User: How does a binder grip a site where exposed hydrophobic side chains and a strand's backbone lie among positively charged arginines? The target is an Arm DNA-binding domain-containing protein from Ruegeria.

Target sequence: MFKLAKRAVEGLSIEAKEYLVWDRDMRGFGLRLYPSNKKTYPVQYRAGRRTRRITIGQHGVLTVEEARTQAKQPLGDVARVGPFR

Starting nanobody: QVQLQESGGGLVQAGESLRLSCAASGGTFSIKVMGWFRQAPGKEREFVASIRWSDGQTYAMDFVKGRFTISRDNSKNTLYLQMNSLKPEDTAVYYCAASRNKFWSEDADLYDYWGQGTQVTVSS

Predicted complex (target, then binder):
Amino acid sequence: MFKLAKRAVEGLSIEAKEYLVWDRDMRGFGLRLYPSNKKTYPVQYRAGRRTRRITIGQHGVLTVEEARTQAKQPLGDVARVGPFR
Amino acid sequence: QVQLQESGGGLVQAGESLRLSCAASGGTFSIKVMGWFRQAPGKEREFVASIRWSDGQTYAMDFVKGRFTISRDNSKNTLYLQMNSLKPEDTAVYYCAASRNKFWSEDADLYDYWGQGTQVTVSS
Repeated sequence: MFKLAKRAVEGLSIEAKEYLVWDRDMRGFGLRLYPSNKKTYPVQYRAGRRTRRITIGQHGVLTVEEARTQAKQPLGDVARVGPFR
Repeated sequence: QVQLQESGGGLVQAGESLRLSCAASGGTFSIKVMGWFRQAPGKEREFVASIRWSDGQTYAMDFVKGRFTISRDNSKNTLYLQMNSLKPEDTAVYYCAASRNKFWSEDADLYDYWGQGTQVTVSS
């Protein structure tokens, strides 16, 4: 894990399969890279026994900091509802 | 209460095209994202593509890129799926789904409203 900042996001290499990297500072916030070079910002959290994932937006439409700011809402809502396991 | 009604399914030959429609009615002001899932016999329901209603931005699985195009008509509260170059493996029941959440998801459990489905059958 490492700090997701503009330089880090733009420096990640494309691989043959899609992959995820997770932000060091905001648990559950990450970056999903596709072989097409598409990059999206997922938020992943637990709801009861299930792991849920939503997409905040695409890099290029949002900056990483805009995506991080938006990610605070769903991650904050999960914390209010209950602890994940 | 929001209601979703799919149409446009049918039997086609491989290589042909179909356009699916999904009309939304009842309380539609709460809908933020609409999308398509599909379920082949004996398989789990699979996300295909979705569109955010406010700005038309799309999120789609890579396996349908270049062949399927999702679109909308705001004036009719209607979602479309244009399916080109159909293959037998595209055979499935196609479901329209809608969410009150402004963020996209591949997880069917995060969609609040569902249609009854329309059958698409692609023969070789």

Model: It has to balance nonpolar packing against polar pairing. Every structure and outcome here comes from computation, not measurement. Numbering is sequential along each chain, without an antibody scheme, and residues are the binder's unless marked as the target's.

In the starting CDR3 loop, Phe103 covers a hydrophobic patch, Trp104 pairs with a target strand, and Glu106, Asp107 and Asp109 meet arginines. CDR2 contributes hydrogen bonds through Tyr59. Each trial modifies the incumbent, the best design so far, and its substitutions are kept only if it comes out ahead.

User: What does Trp104→Leu + Leu110→Asn do?

Model: The modelled interaction gets much weaker, with no reliable placement. Trp104 lies against target Thr55, Ile56 and Gly57, and Leu110 against target Arg52. Shrinking one and making the other polar probably sacrifices packing.

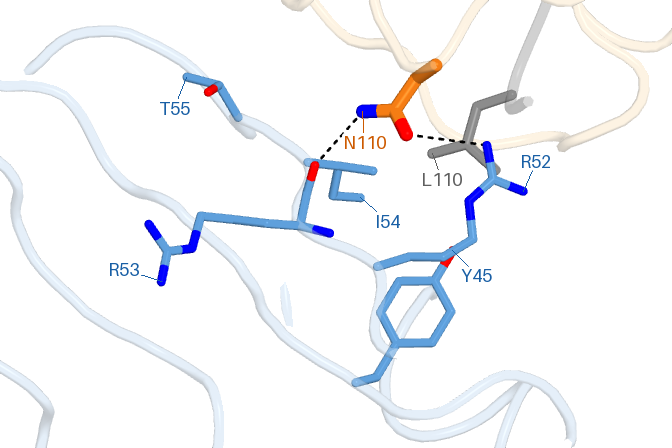
Leu110→Asn near target Arg52 and Ile54, with the old side chain gray, the new orange and target residues blue. These views use one predicted model apiece and draw its polar contacts as dashes; the description keeps to bonds found in a majority of the models.

User: And Arg52→Glu + Asp107→Asn + Leu110→Asp?

Model: It comes out far behind in the prediction, its position unresolved. Binder Arg52, in CDR2, only grazes target Ile56, but Asp107 forms salt bridges with target Arg50 and Arg52, which neutral asparagine cannot reproduce. Extra negative charge elsewhere apparently fails to compensate.

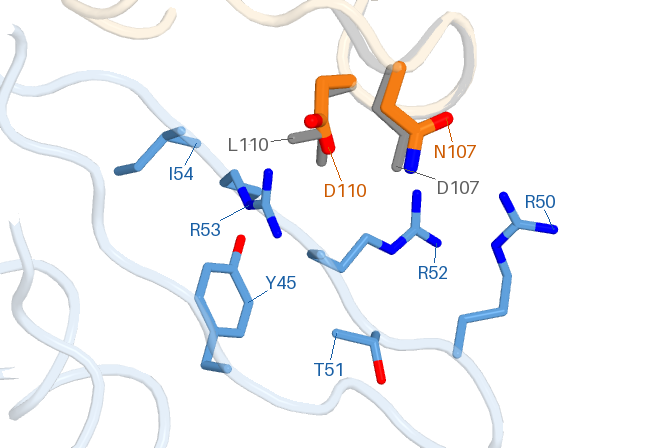
Leu110→Asp + Asp107→Asn overlaid on the earlier pose, near target Arg50 and Arg52.

User: What about Trp53→Leu + Asn101→Phe + Phe103→Tyr + Trp104→Leu?

Model: Predicted binding is far weaker, and the docking uncertain. Trp53 and Asn101 have no consistent contacts, so suspicion falls on the smaller residue at 104 and the hydroxyl added where Phe103 meets target Ile54, Ile56 and Pro74.

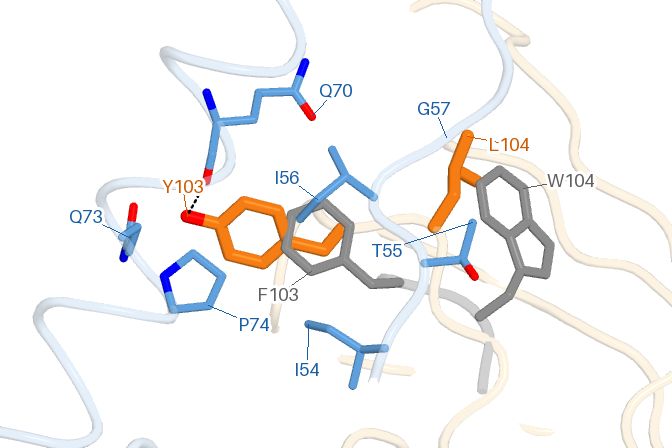
Phe103→Tyr + Trp104→Leu beside target Ile54, Ile56 and Pro74.

User: How does Arg52→Ala + Phe103→Trp fare?

Model: It falls far behind, with no dependable modelled complex. Tryptophan enlarges the ring on the hydrophobic patch, while alanine removes an arginine that hardly reaches the target. The contacts do not reveal which matters.

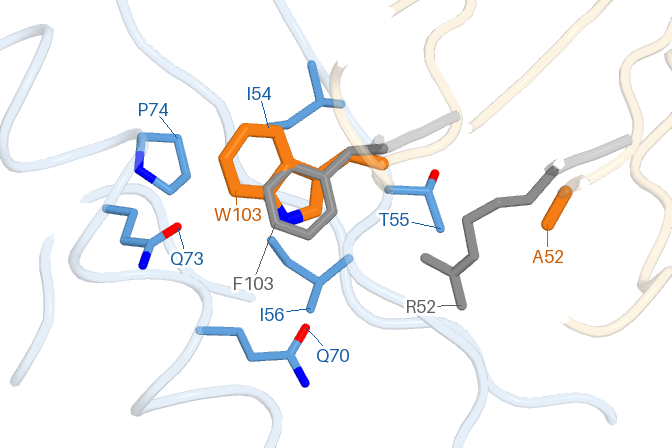
Phe103→Trp + Arg52→Ala with target Ile54, Ile56 and Pro74.

User: Tyr59→Arg + Phe103→Leu + Asp109→Glu + Leu110→Tyr?

Model: The modelled interaction weakens sharply and loses its defined arrangement. Tyr59 hydrogen-bonds to target Arg32 and Tyr34, so arginine there may be repelled. Leucine may also cover the patch less fully than Phe103.

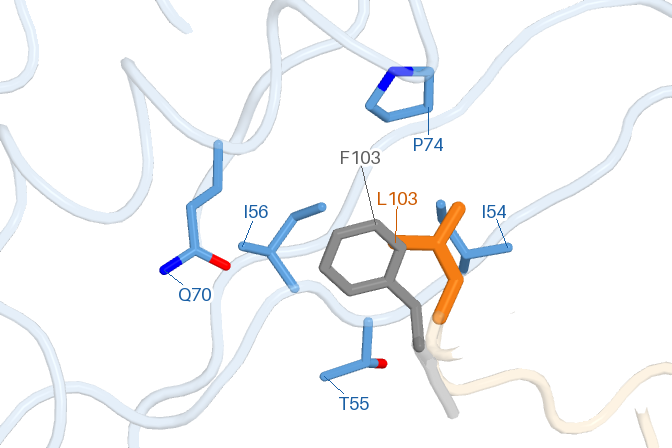
Phe103→Leu overlaid on the earlier pose, near target Ile54 and Pro74.

User: What happens with Ser105→Phe + Leu110→Gly?

Model: This trial lands far behind in the prediction, without a settled pose. Ser105 hydrogen-bonds to the backbone of target Arg53. Phenylalanine offers bulk but no hydroxyl, and glycine removes the side chain that leans on target Arg52. Either loss could contribute.

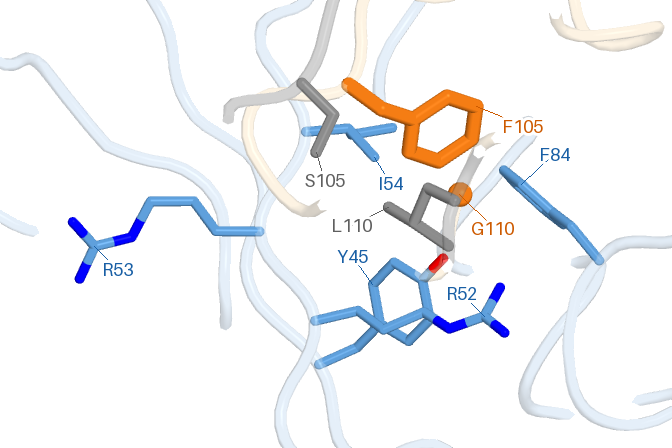
Ser105→Phe + Leu110→Gly near target Arg52 and Arg53.

User: And Tyr59→Ser + Trp104→His?

Model: A much weaker modelled interaction results, with uncertain geometry. Serine is probably too short to reach target Arg32 and Tyr34, and histidine offers the strand less nonpolar surface.

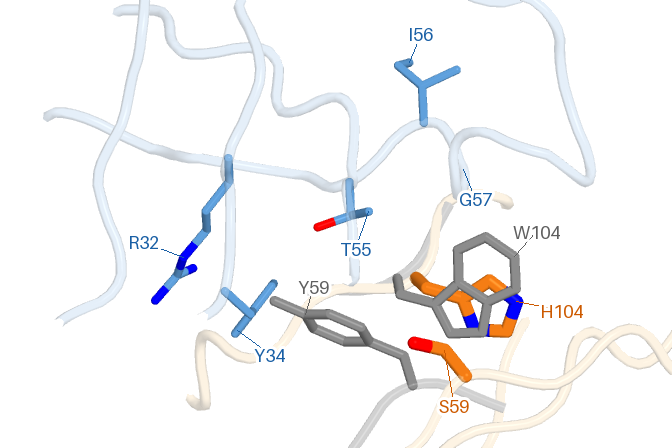
Trp104→His + Tyr59→Ser with target Arg32, Tyr34 and Thr55.

User: What about Tyr59→Ser + Glu106→Gly?

Model: The prediction puts it far behind and cannot place it reliably. Both original side chains engage target Arg32, by hydrogen bond and salt bridge respectively, so that arginine plausibly loses its partners.

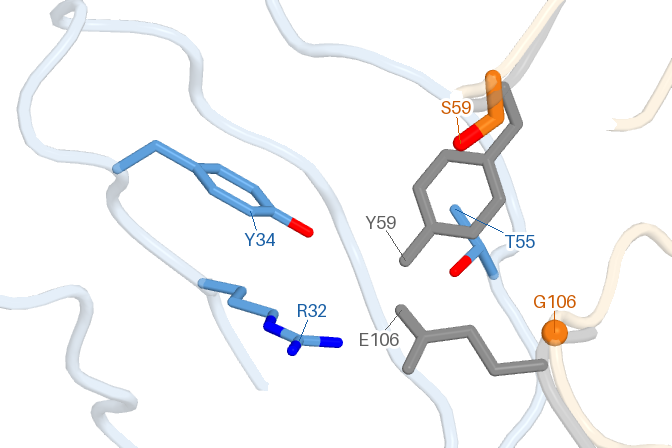
Tyr59→Ser + Glu106→Gly overlaid on the earlier pose, near target Arg32 and Tyr34.

User: Phe103→His + Trp104→Tyr + Asp109→Gln?

Model: Computed binding gets much weaker, and no clear complex emerges. Both rings become more polar, which may suit target Ile54 and Ile56 poorly. Glutamine also gives up Asp109's salt bridges to target Arg50 and Arg52.

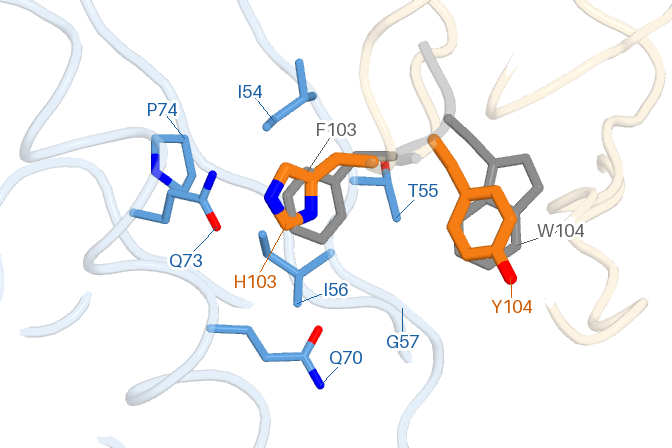
Phe103→His + Trp104→Tyr beside target Ile54, Thr55 and Ile56.

User: How does Tyr59→Phe + Phe103→Trp + Asp109→Trp + Leu110→Tyr fare?

Model: It comes out ahead in the prediction and becomes the incumbent. Trp103 still covers the patch and now reaches Gln70 on the target's helix. Trp109 rests against target Arg52 and Ile54, and Tyr110 joins it on that isoleucine.

Phe59 loses the tyrosine's hydrogen bonds and only brushes the surface. Asp109's salt bridges disappear, as does Asp107's to target Arg52. Broader aromatic packing seems to outweigh these losses, though no substitution earns credit alone. Trp103, earlier paired with Arg52→Ala, is evidently acceptable in this setting.

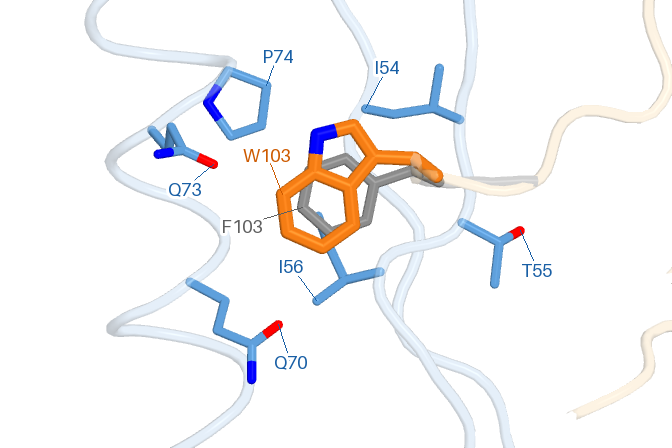
Phe103→Trp among target Ile54, Ile56, Gln70 and Pro74.

User: What does Gln57→Gly + Phe59→Tyr + Ser105→Glu + Tyr110→Phe do?

Model: Against the new incumbent, the modelled interaction is far weaker and poorly defined. Gln57 only skims target Val61, while Tyr110 covers target Ile54. Glutamate lacks the hydroxyl of Ser105, which bonds to the target backbone, one possible cause among several.

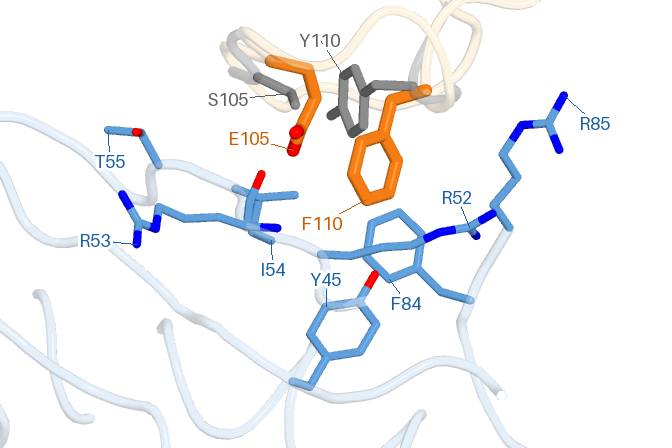
Tyr110→Phe + Ser105→Glu overlaid on the earlier pose, near target Arg53 and Ile54.

User: And Trp103→Tyr + Trp104→Leu + Trp109→Asp?

Model: It drops far behind, with no trustworthy predicted placement. The three tryptophans cover much of the target from Arg52 to Gly57, and restoring aspartate apparently cannot replace their packing.

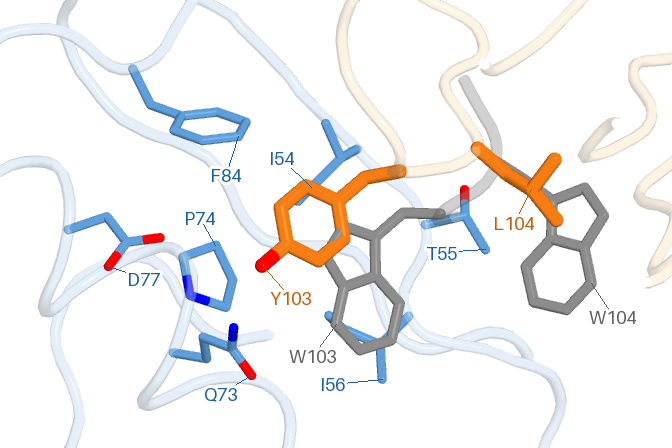
Trp103→Tyr + Trp104→Leu near target Ile54, Thr55 and Ile56.

User: Phe59→Tyr + Trp104→Phe?

Model: The modelled interaction gets stronger, and both substitutions carry forward. Tyr59 now settles against target Thr40 and Thr55, hydrogen-bonding to the latter. Phe104 keeps the backbone pairing with target Thr55 but gives up packing against target Ile56 and Gly57, and Ser105's hydrogen bond goes too. The smaller ring may let CDR2 sit closer.

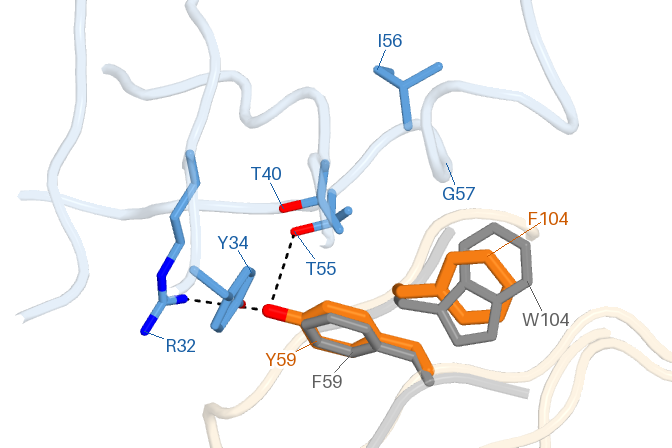
Trp104→Phe + Phe59→Tyr beside target Thr40 and Thr55.

User: What about Trp103→Met + Ser105→Asp + Glu106→His + Tyr110→Arg?

Model: That comes out far behind in the prediction, its orientation uncertain. Ser105 has little contact left, but the other substitutions remove rings from target Ile54 and the acid paired with target Arg32. Arg110 may also face repulsion.

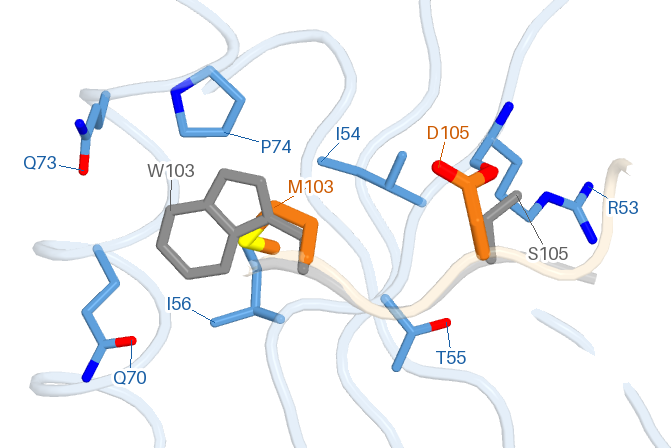
Trp103→Met + Ser105→Asp overlaid on the earlier pose, near target Arg53, Ile54 and Pro74.

User: What happens with Val33→Ile + Tyr59→Phe?

Model: The modelled interaction gets weaker, so the incumbent stays. Position 33, in CDR1, makes no lasting contact either way. Phe59 keeps its packing but loses the hydrogen bond to target Thr55, and Trp109 slips off target Ile54. A new bond from framework Asp62 to the backbone of target Ser36 seems insufficient to compensate.

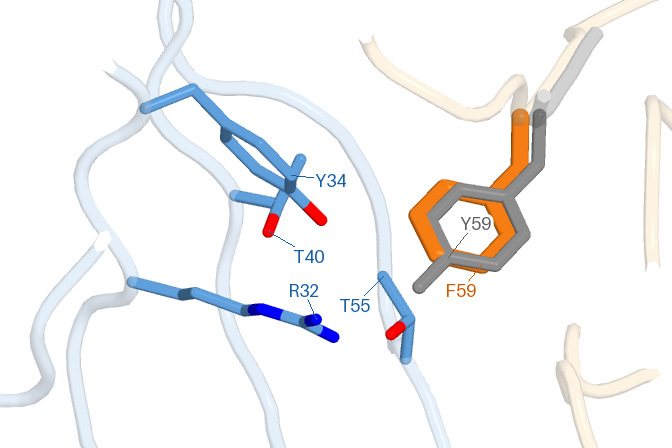
Tyr59→Phe near target Thr40 and Thr55.

User: How does Trp103→Tyr + Phe104→Val + Trp109→Asp fare?

Model: The prediction leaves it far behind, with no convincing arrangement. Trp103 spans the target's strand and helix, Phe104 rests on target Thr55, and Trp109 covers target Arg52 and Ile54. All three replacements are smaller and two are more polar, so lost nonpolar contact is the likely cause.

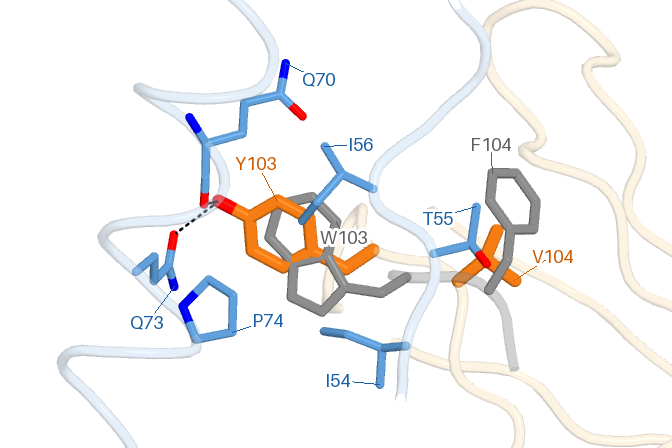
Trp103→Tyr + Phe104→Val near target Ile54, Thr55 and Pro74.

User: And Tyr59→Phe + Asn101→Gly + Lys102→Tyr?

Model: This combination comes out ahead in the prediction and takes over as incumbent. Again position 59 loses its hydrogen bond while Asp62 gains one. Lys102 only grazes target Gln73, and neither Gly101 nor Tyr102 touches the target steadily, so contacts do not explain the gain. Since Tyr59→Phe falls behind when paired with Val33→Ile, the difference may lie in CDR3's shape or in keeping Val33.

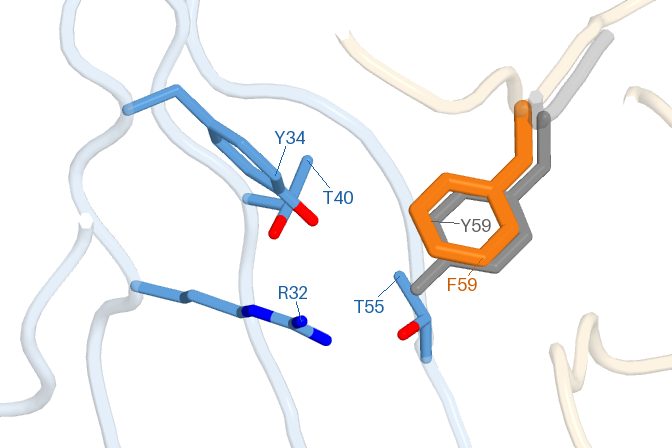
Tyr59→Phe with target Arg32, Tyr34, Thr40 and Thr55.

User: Which design is best overall?

Model: This last incumbent, which is far ahead of the start in the prediction and has a confidently modelled interface. It carries Tyr59→Phe + Asn101→Gly + Lys102→Tyr + Phe103→Trp + Trp104→Phe + Asp109→Trp + Leu110→Tyr.

Final sequence: QVQLQESGGGLVQAGESLRLSCAASGGTFSIKVMGWFRQAPGKEREFVASIRWSDGQTFAMDFVKGRFTISRDNSKNTLYLQMNSLKPEDTAVYYCAASRGYWFSEDAWYYDYWGQGTQVTVSS

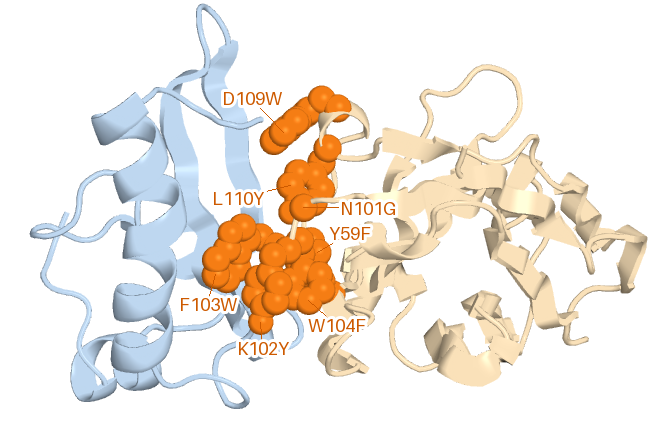
The final complex, with the target pale blue, the binder pale orange and side chains that differ from the start as orange spheres.

User: What does this target want from a binder?

Model: The predictions favor large aromatic side chains around target Ile54: Trp103, which also reaches the helix, with Trp109 and Tyr110. They favor Phe or Trp at 104, its backbone paired with target Thr55, and Phe or Tyr at 59, against target Thr40 and Thr55. Around this core, the acids Glu106, Asp62 and Asp112 meet target Arg32, Lys38 and Arg85, respectively.

They disfavor combinations that put small, aliphatic or more polar side chains at 103 and 104, remove the ring at 59, replace Glu106, or place a charge at 110. Because every trial changes several residues, these preferences are inferences from combinations.